# Fitting a nanobody to the helices, strands and loops of a PadR protein

A surface that mixes carboxylates, arginines and exposed tyrosine rings poses a chemical problem. A binder has to cover the nonpolar patches without stripping water from charged groups that it cannot pair. The target here presents such a surface: it is a transcription regulator PadR N-terminal domain-containing protein from Amycolatopsis, and the binder is a nanobody.

Target sequence: MEISQLLKGVLDLAVLAVLRGEDGYGYDVLRRLRIAGLQEVGDASVYGTLRRLYKAGLLTSYVVPSEEGPHRKYYSLNEPGRQRLEESGQTWRTFATTMNSLLGEAA

Starting nanobody: QLQLVESGGGLVQAGGSLRLSCTASGRPDMIGWFRQGPGKEREFVALITVKKGKKYYADSVKGRFTISRDNAKNTLYLQMNSLKSEDTAVYYCAALRRRRGSGGIRTYWGKGTRVTVSS

Structure prediction before any mutation:
């Protein structure tokens, strides 16, 4: 199984998780995902995910001026987005525990 | 923990003036005002950097709105002159902290104060 196939199932959750700690613009979110270890994630996938989550009512957006560059559009979790992150995070933790048990990984 | 309390909203006739205020605790990098009209995205109105005091205005409000800060009272003001019906919105005080080493920010929002500009 390629890591890109795993990412298809979890990219929404990963983006929500990144935004929990701080708001971000598209390239910043991509960079944070790669630093966290998701190095195969592409920019089109991240930008598309941000747009989809925004349209689903899970994010707000706002424009912030820059001292030396273009204004940047930041995305932030709203309350439905925080609820989705909490629910999806719990689903993931249960799934990951089951998979680790099946694979024979002991704590 | 940043806490933001807005006041000063209300009903005003076109051409009139209002002054919004916001008390804020903590030490943000930028503080200012955003607004959200019916069915629109939340948009920046005016911001001031805390360290250098540099001011930014949206093009739609330049020359009509003035942002200022009283450092001794930790109070932010927005003087709104020559109001137009297009200025009708919920106005939010916002405080922004930048994270070093990343492009991310943490934004704290007030509850908002409604400004209605009647013709």

Every structure and outcome below reflects a prediction model's judgment of the interface, and none is a laboratory measurement. Residues are numbered sequentially along each chain, with no antibody numbering scheme.

At the start, the binder's Phe34 and Trp109 rest on target Tyr62, while its Phe44, Leu47 and Tyr56 gather around target Pro65. Its long third loop, CDR3, reaches the target's acidic Glu22, Asp23 and Asp28. Each variant is compared with the baseline, the best design so far.

## CDR3 and the surface around target Tyr74

With T49N+I105Y+T107I, the nanobody is far more likely to bind, by the model. The pose shifts, and binder Asn49 hydrogen-bonds to target Glu67, where threonine had no steady partner. Binder Tyr105 trades isoleucine's backbone pairing with target Asp23 for a backbone hydrogen bond to target Tyr74. Binder Ile107 gives up threonine's hydrogen bonds and lies against target Tyr62 and Tyr74, whose rings plausibly suit a nonpolar neighbor. No swap can be credited alone, and all three enter the baseline.

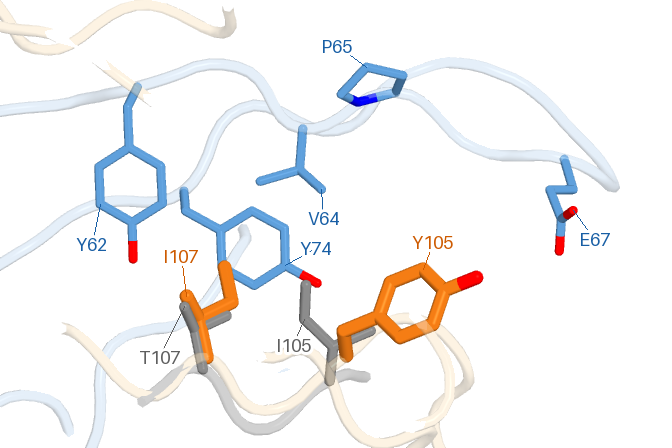
I105Y+T107I near target Tyr62 and Tyr74, with the old binder laid onto the new pose, old side chains in gray, new ones in orange and target residues in blue. These views use one predicted model apiece and draw its polar contacts as dashes; the text counts only contacts that most of the models share.

M30H+G104Y+Y105V makes binding less likely, by the model. Binder His30 adds a hydrogen bond to target Glu67, and binder Val105 keeps the backbone bond to target Tyr74. Where glycine only grazed the surface, binder Tyr104 reaches target Glu22 and Asp28. However, the salt bridges from binder Arg98 to target Glu67 and from binder Arg99 to target Asp28 disappear. A large ring replacing glycine may disturb the loop more than its contacts repay.

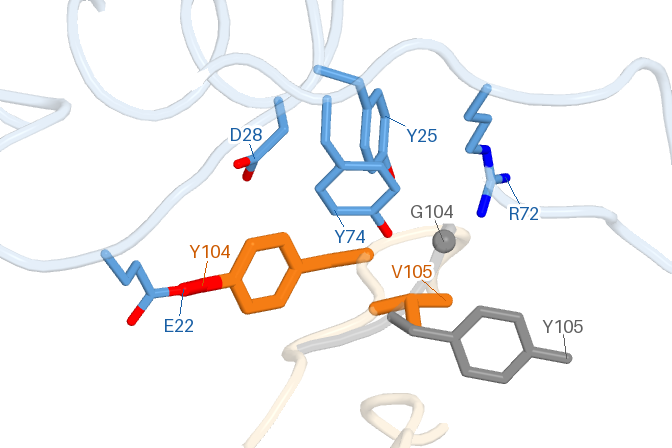
G104Y+Y105V beside target Glu22, Asp28 and Tyr74, with the old binder laid onto the new pose.

The model finds N49T+S102T+Y105L far less likely to bind. Binder Thr49 loses the hydrogen bond to target Glu67, and binder Thr102 turns to target Glu22, leaving serine's partners Tyr25, Asp28 and Arg31. Binder Leu105 pairs its backbone with target Asp23, as the original isoleucine did. The shifted pose appears to undo much of the earlier rearrangement.

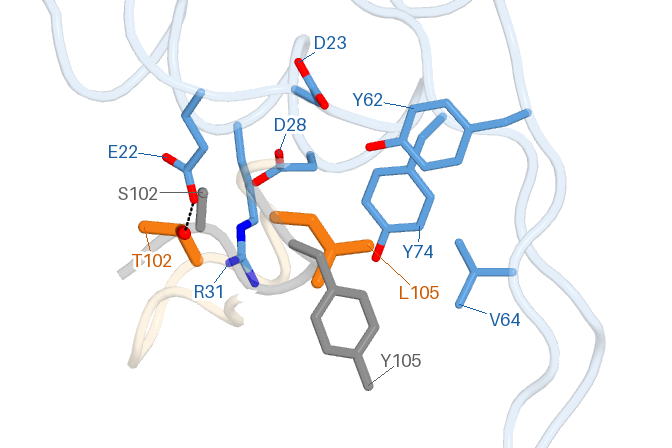
Y105L+S102T among target Glu22, Asp23, Val64 and Tyr74, with the old binder superimposed on the new pose.

M30H+R98Y+G103Q leaves the modelled likelihood of binding about the same. Binder Tyr98 cannot keep arginine's salt bridge to target Glu67, though binder His30 hydrogen-bonds to that carboxylate. Binder Gln103 bonds to target Arg72, replacing glycine's backbone bond to target Tyr25. These polar gains and losses may cancel, and the baseline stays.

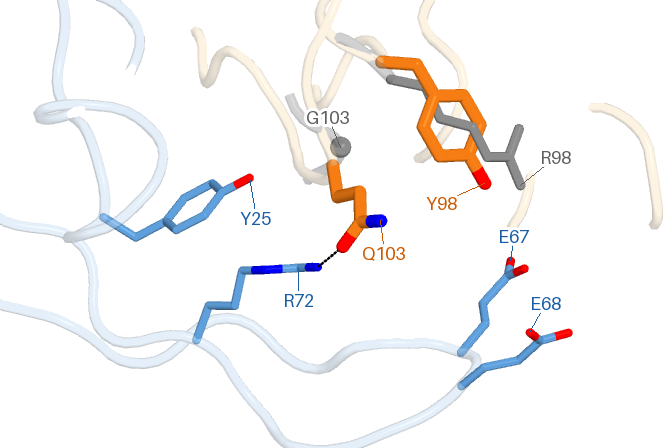
G103Q+R98Y with target Tyr25, Glu67 and Arg72.

For N49D+S102T+Y105L, the model's verdict is less likely to bind. Binder Asp49 loses touch with target Glu67, as might be expected of like charges. The pose shifts, again bringing binder Thr102 to target Glu22 and binder Leu105 to target Asp23. This variant differs from N49T+S102T+Y105L only at position 49, and the contacts do not explain why aspartate fares less badly.

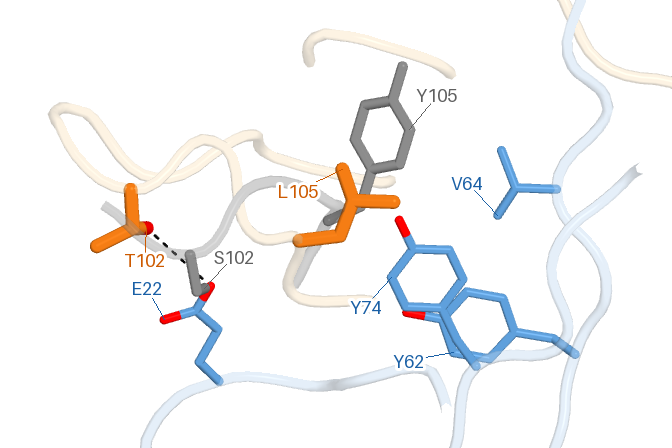
Y105L+S102T near target Glu22, Val64 and Tyr74, with the old binder laid onto the new pose.

Y56N+R98Y+G103W is about as likely to bind as the baseline, by the model, and is not kept. Binder Trp103 retains the backbone bond to target Tyr25 and spreads over target Tyr27 and Arg31. Meanwhile, binder Asn56 lets go of target Glu67, and binder Tyr98 offers that residue a hydrogen bond in place of a salt bridge. Covering more of the helix may simply offset those losses.

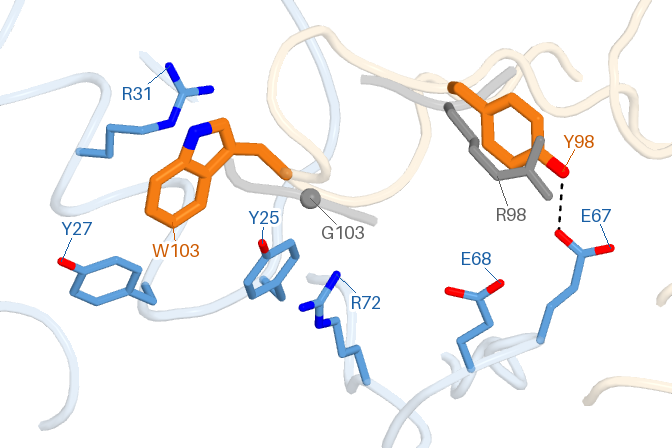
G103W+R98Y with target Tyr25, Tyr27, Arg31 and Glu67.

## The target's Val64 to Glu67 stretch

M30R+L96F+S102T is more likely to bind, by the model. Binder Phe96 rests on target Val64, which leucine only brushed, so the larger ring may fill a nonpolar gap. Binder Arg30 bonds to the backbone of target Pro65, whereas methionine lay against target Glu67. In the shifted pose, binder Thr102 leaves target Tyr25 and Asp28 for a backbone bond to target Arg31 and contact with Ile35.

All three swaps are carried forward. S102T has also appeared in losing variants, a reminder that a combination's outcome cannot be assigned to each member.

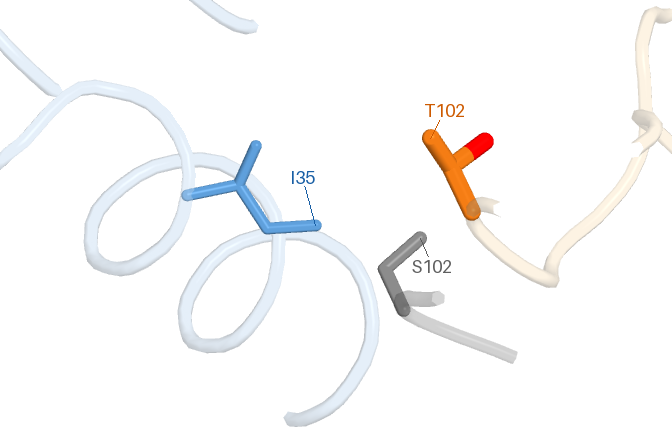
S102T beside target Ile35, with the old binder superimposed on the new pose.

With R30Y+F96M+T102S, the model rates binding less likely. Binder Tyr30 moves from target Pro65 to Glu67, and binder Ser102 loses target Ile35, perhaps for lack of threonine's methyl group. Binder Met96 still touches target Val64, but the binder's Leu47 and Tyr56 come off target Pro65. Reduced nonpolar coverage is a possible cause.

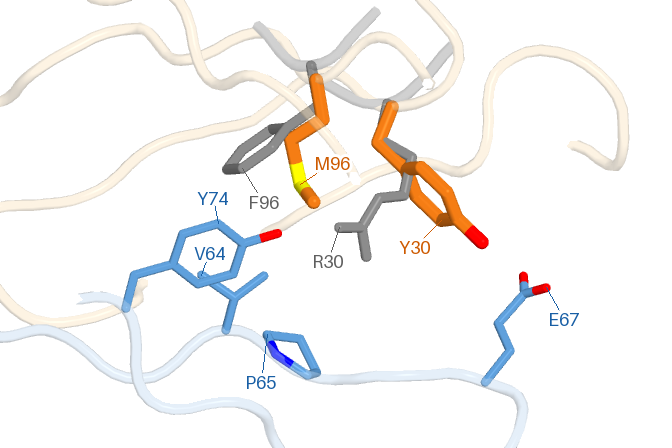
R30Y+F96M with target Val64, Pro65, Glu67 and Tyr74.

L47W+N49I+Y105I comes out far less likely to bind, and the model cannot place the nanobody reliably. In the baseline, binder Leu47 sits on target Pro65, binder Asn49 bonds to target Glu67, and binder Tyr105 skims target Glu22 and Tyr74. Crowding by tryptophan or loss of the polar amide could matter, but there are no trustworthy new contacts to test either idea.

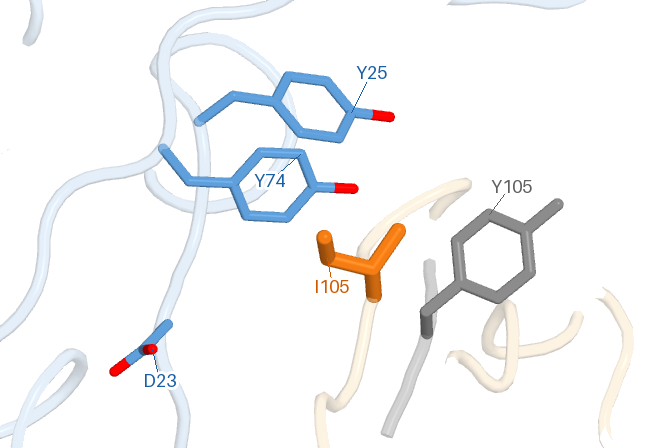
Y105I near target Asp23, Tyr25 and Tyr74, with the variant laid onto the earlier design's pose.

R30F+F96V+T102S is also far less likely to bind, by the model. Binder Phe30 loses the bond to target Pro65 and occupies target Val64, while the smaller binder Val96 meets target Tyr62 instead. Binder Ser102 leaves the helix for target Glu22. This reshuffling suggests that touching Val64 from another position is no substitute for the baseline's arrangement.

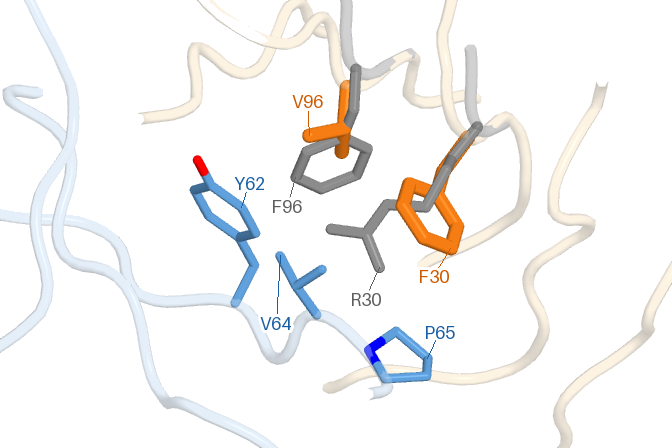
R30F+F96V against target Tyr62, Val64 and Pro65, with the old binder laid onto the new pose.

## The charged borders at target Glu22, Asp28 and Glu67

R99A+G104S+R106Q makes little difference to the modelled chance of binding, so the baseline stands. The binder's salt bridges from Arg99 to target Asp28 and from Arg106 to target Glu22 vanish, but so does Arg99's closeness to the target's positive Arg31 and Arg32. Binder Ser104 gains a hydrogen bond to target Asp28, and binder Arg42 reaches target Tyr62 and Ser76. Either these changes compensate, or the bridges contribute little amid such mixed charges.

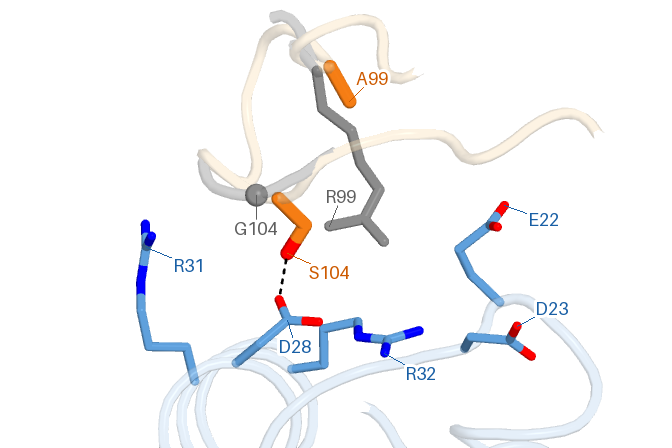
G104S+R99A with target Glu22, Asp28, Arg31 and Arg32.

The model judges L47F+N49K+R106K less likely to bind. Binder Phe47 stays on target Pro65, binder Lys49 turns a hydrogen bond with target Glu67 into a salt bridge, and binder Lys106 touches target Glu22 without arginine's bridge. Elsewhere, the binder's Phe34 and Tyr56 lose target Val64 and Pro65, respectively. The new charge pair apparently cannot make up for what is lost.

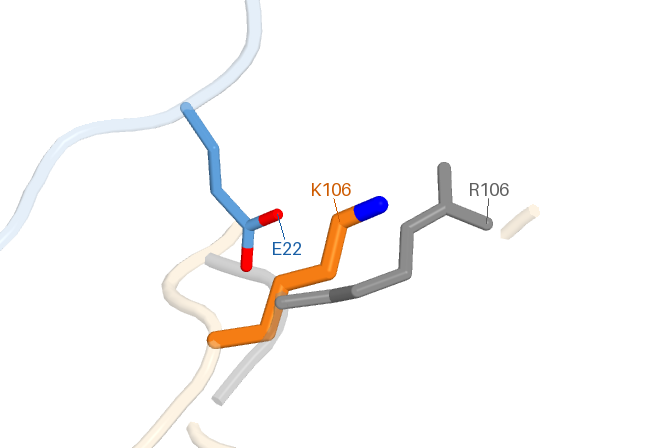
R106K beside target Glu22.

R30Y+N49D+I107A lowers the likelihood of binding, by the model. Binder Tyr30 drops the bond to target Pro65, and binder Asp49 puts a negative charge near target Glu67, where asparagine made a hydrogen bond. Repulsion is a reasonable suspect. Binder Ala107 still touches target Tyr74 but lacks the backbone bond to target Glu22.

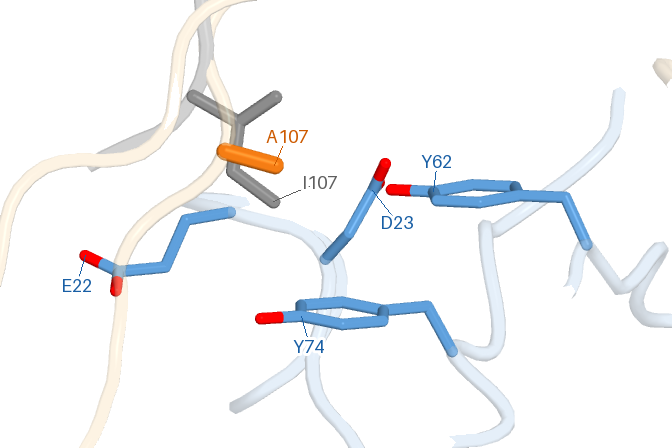
I107A with target Glu22, Asp23, Tyr62 and Tyr74.

R30E+G104A+I107A raises the likelihood of binding, by the model, and becomes the baseline. Binder Glu30 leaves target Pro65 for a salt bridge with target Arg72. Binder Ala104 nestles against target Tyr25, Tyr27 and Asp28, suggesting that a methyl group fills space glycine left open. Binder Ala107 keeps target Tyr74, and binder Arg42 engages target Asp23, Tyr62 and Ser76. The gain, which belongs to the combination, comes even though binder Asn49 loses its bond to target Glu67.

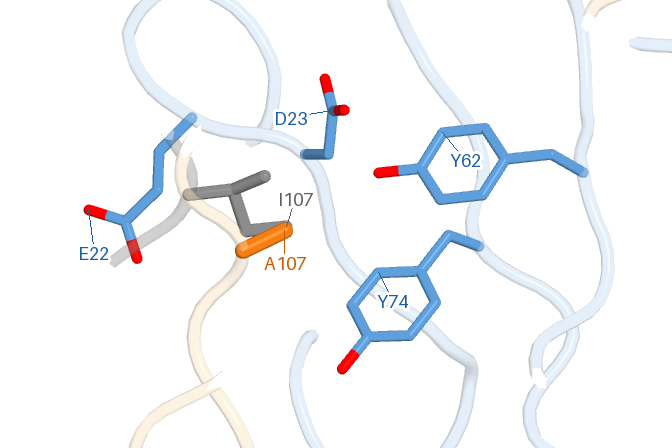
I107A amid target Glu22, Asp23, Tyr62 and Tyr74.

## The strand carrying target Arg72 and Tyr74

With K52S+F96L+Y105L, binding is far less likely, by the model. Binder Ser52 loses lysine's salt bridge to target Glu67. Binder Leu96 scarcely reaches target Val64, whereas phenylalanine covered both it and target Tyr74. Binder Tyr105 lay along target Arg72 with backbone bonds to target Tyr25 and Tyr74, but leucine pairs with target Asp23 and rests on Tyr62 and Tyr74. Removing both rings may unseat the loop.

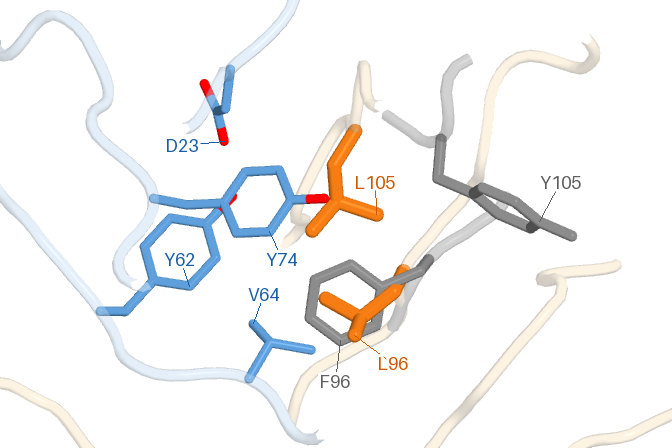
Y105L+F96L near target Asp23, Tyr62, Val64 and Tyr74, with the old binder laid onto the new pose.

The model rates E30M+Y105F+R106K far less likely to bind. Binder Met30 and Lys106 lack the salt bridges to target Arg72 and Glu22, respectively. Binder Phe105 keeps the backbone bond to target Tyr74 but leaves target Tyr25 and Arg72 for Val64, and binder Glu41 loses target Thr60 and Ser61. Tyrosine's hydroxyl may help orient its ring, although the accompanying swaps prevent a firm conclusion.

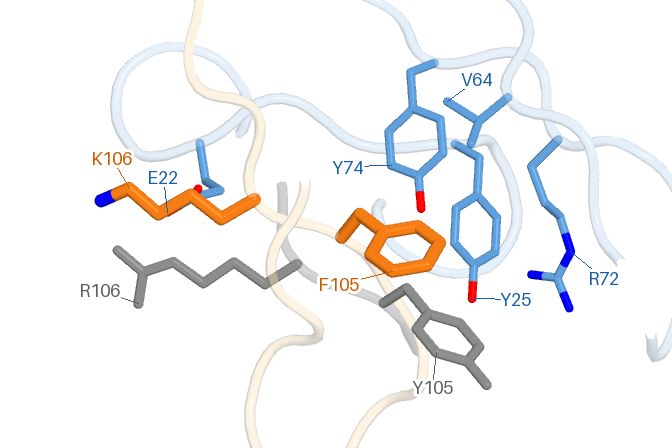
Y105F+R106K with target Glu22, Tyr25, Val64, Arg72 and Tyr74.

E30M+F96L+Y105L is likewise far less likely to bind, by the model. Binder Met30 gives up target Arg72, binder Leu96 holds only target Val64, and binder Leu105 touches target Tyr74 without the backbone bonds. Both variants containing F96L+Y105L fall sharply, which points toward that pair without separating its members.

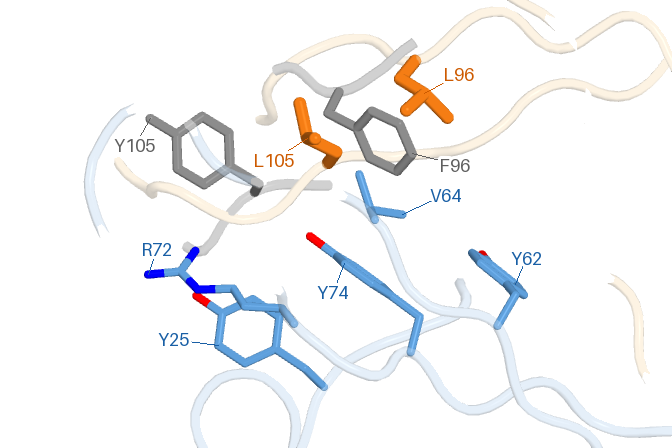
Y105L+F96L with target Tyr25, Val64, Arg72 and Tyr74.

E30D+Y56A+R99K is about equally likely to bind, by the model, and is not adopted. The shorter binder Asp30 no longer reaches target Arg72, and binder Ala56 leaves target Glu67. Binder Lys99 preserves the salt bridges to target Glu22 and Asp28, while binder Arg42 loses its polar links to target Asp23 and Ser76. The lost contacts, including the Arg72 bridge, therefore seem dispensable here.

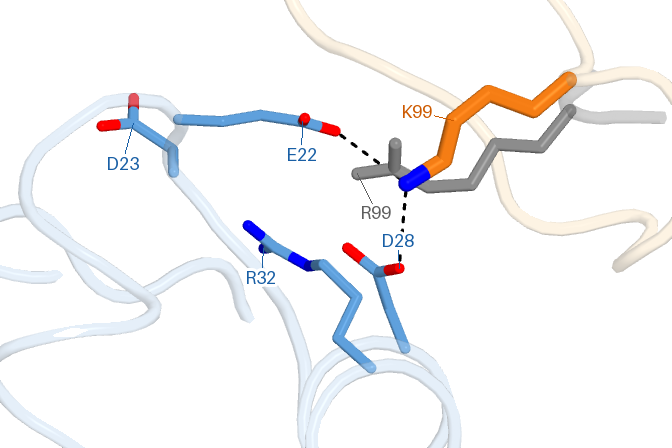
R99K among target Glu22, Asp23, Asp28 and Arg32.

## The interface as a whole

The best design is the baseline established by R30E+G104A+I107A. Relative to the start it carries M30E+T49N+L96F+S102T+G104A+I105Y+T107A. It is far more likely to bind, by the model, and its interface is predicted with confidence.

Final nanobody: QLQLVESGGGLVQAGGSLRLSCTASGRPDEIGWFRQGPGKEREFVALINVKKGKKYYADSVKGRFTISRDNAKNTLYLQMNSLKSEDTAVYYCAAFRRRRGTGAYRAYWGKGTRVTVSS

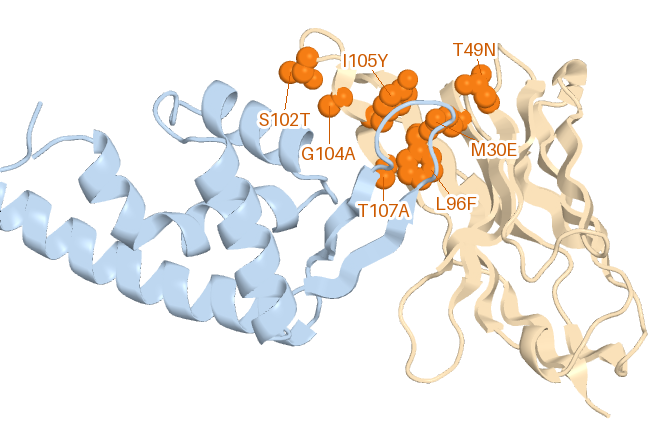
The whole final complex, with the target in pale blue, the binder in pale orange and side chains that differ from the start as orange spheres.

The predictions favor aromatic side chains over the target's strands: binder Phe96 across target Val64 and Tyr74, and binder Tyr105 along target Arg72, with backbone bonds to target Tyr25 and Tyr74. Every variant that replaces either fares worse, though neither is changed alone. Near the helix, they favor compact residues, with binder Thr102 against target Arg31 and binder Ala104 against target Tyr27 and Asp28. Alanine suffices at binder position 107. The binder's unchanged Phe34 and Trp109 cover target Tyr62, its Phe44 covers target Pro65, and its Glu41 bonds to target Tyr54 and Ser61, although no swap tests their importance.

At the charged borders, the predictions favor asparagine at binder position 49, for reasons the final contacts leave unclear, and accept either acid at position 30. Individual salt bridges often prove expendable. The predictions disfavor combinations that put aliphatic residues at binder positions 96 or 105, phenylalanine at 105, a bulky ring at 104, or a charge at 49.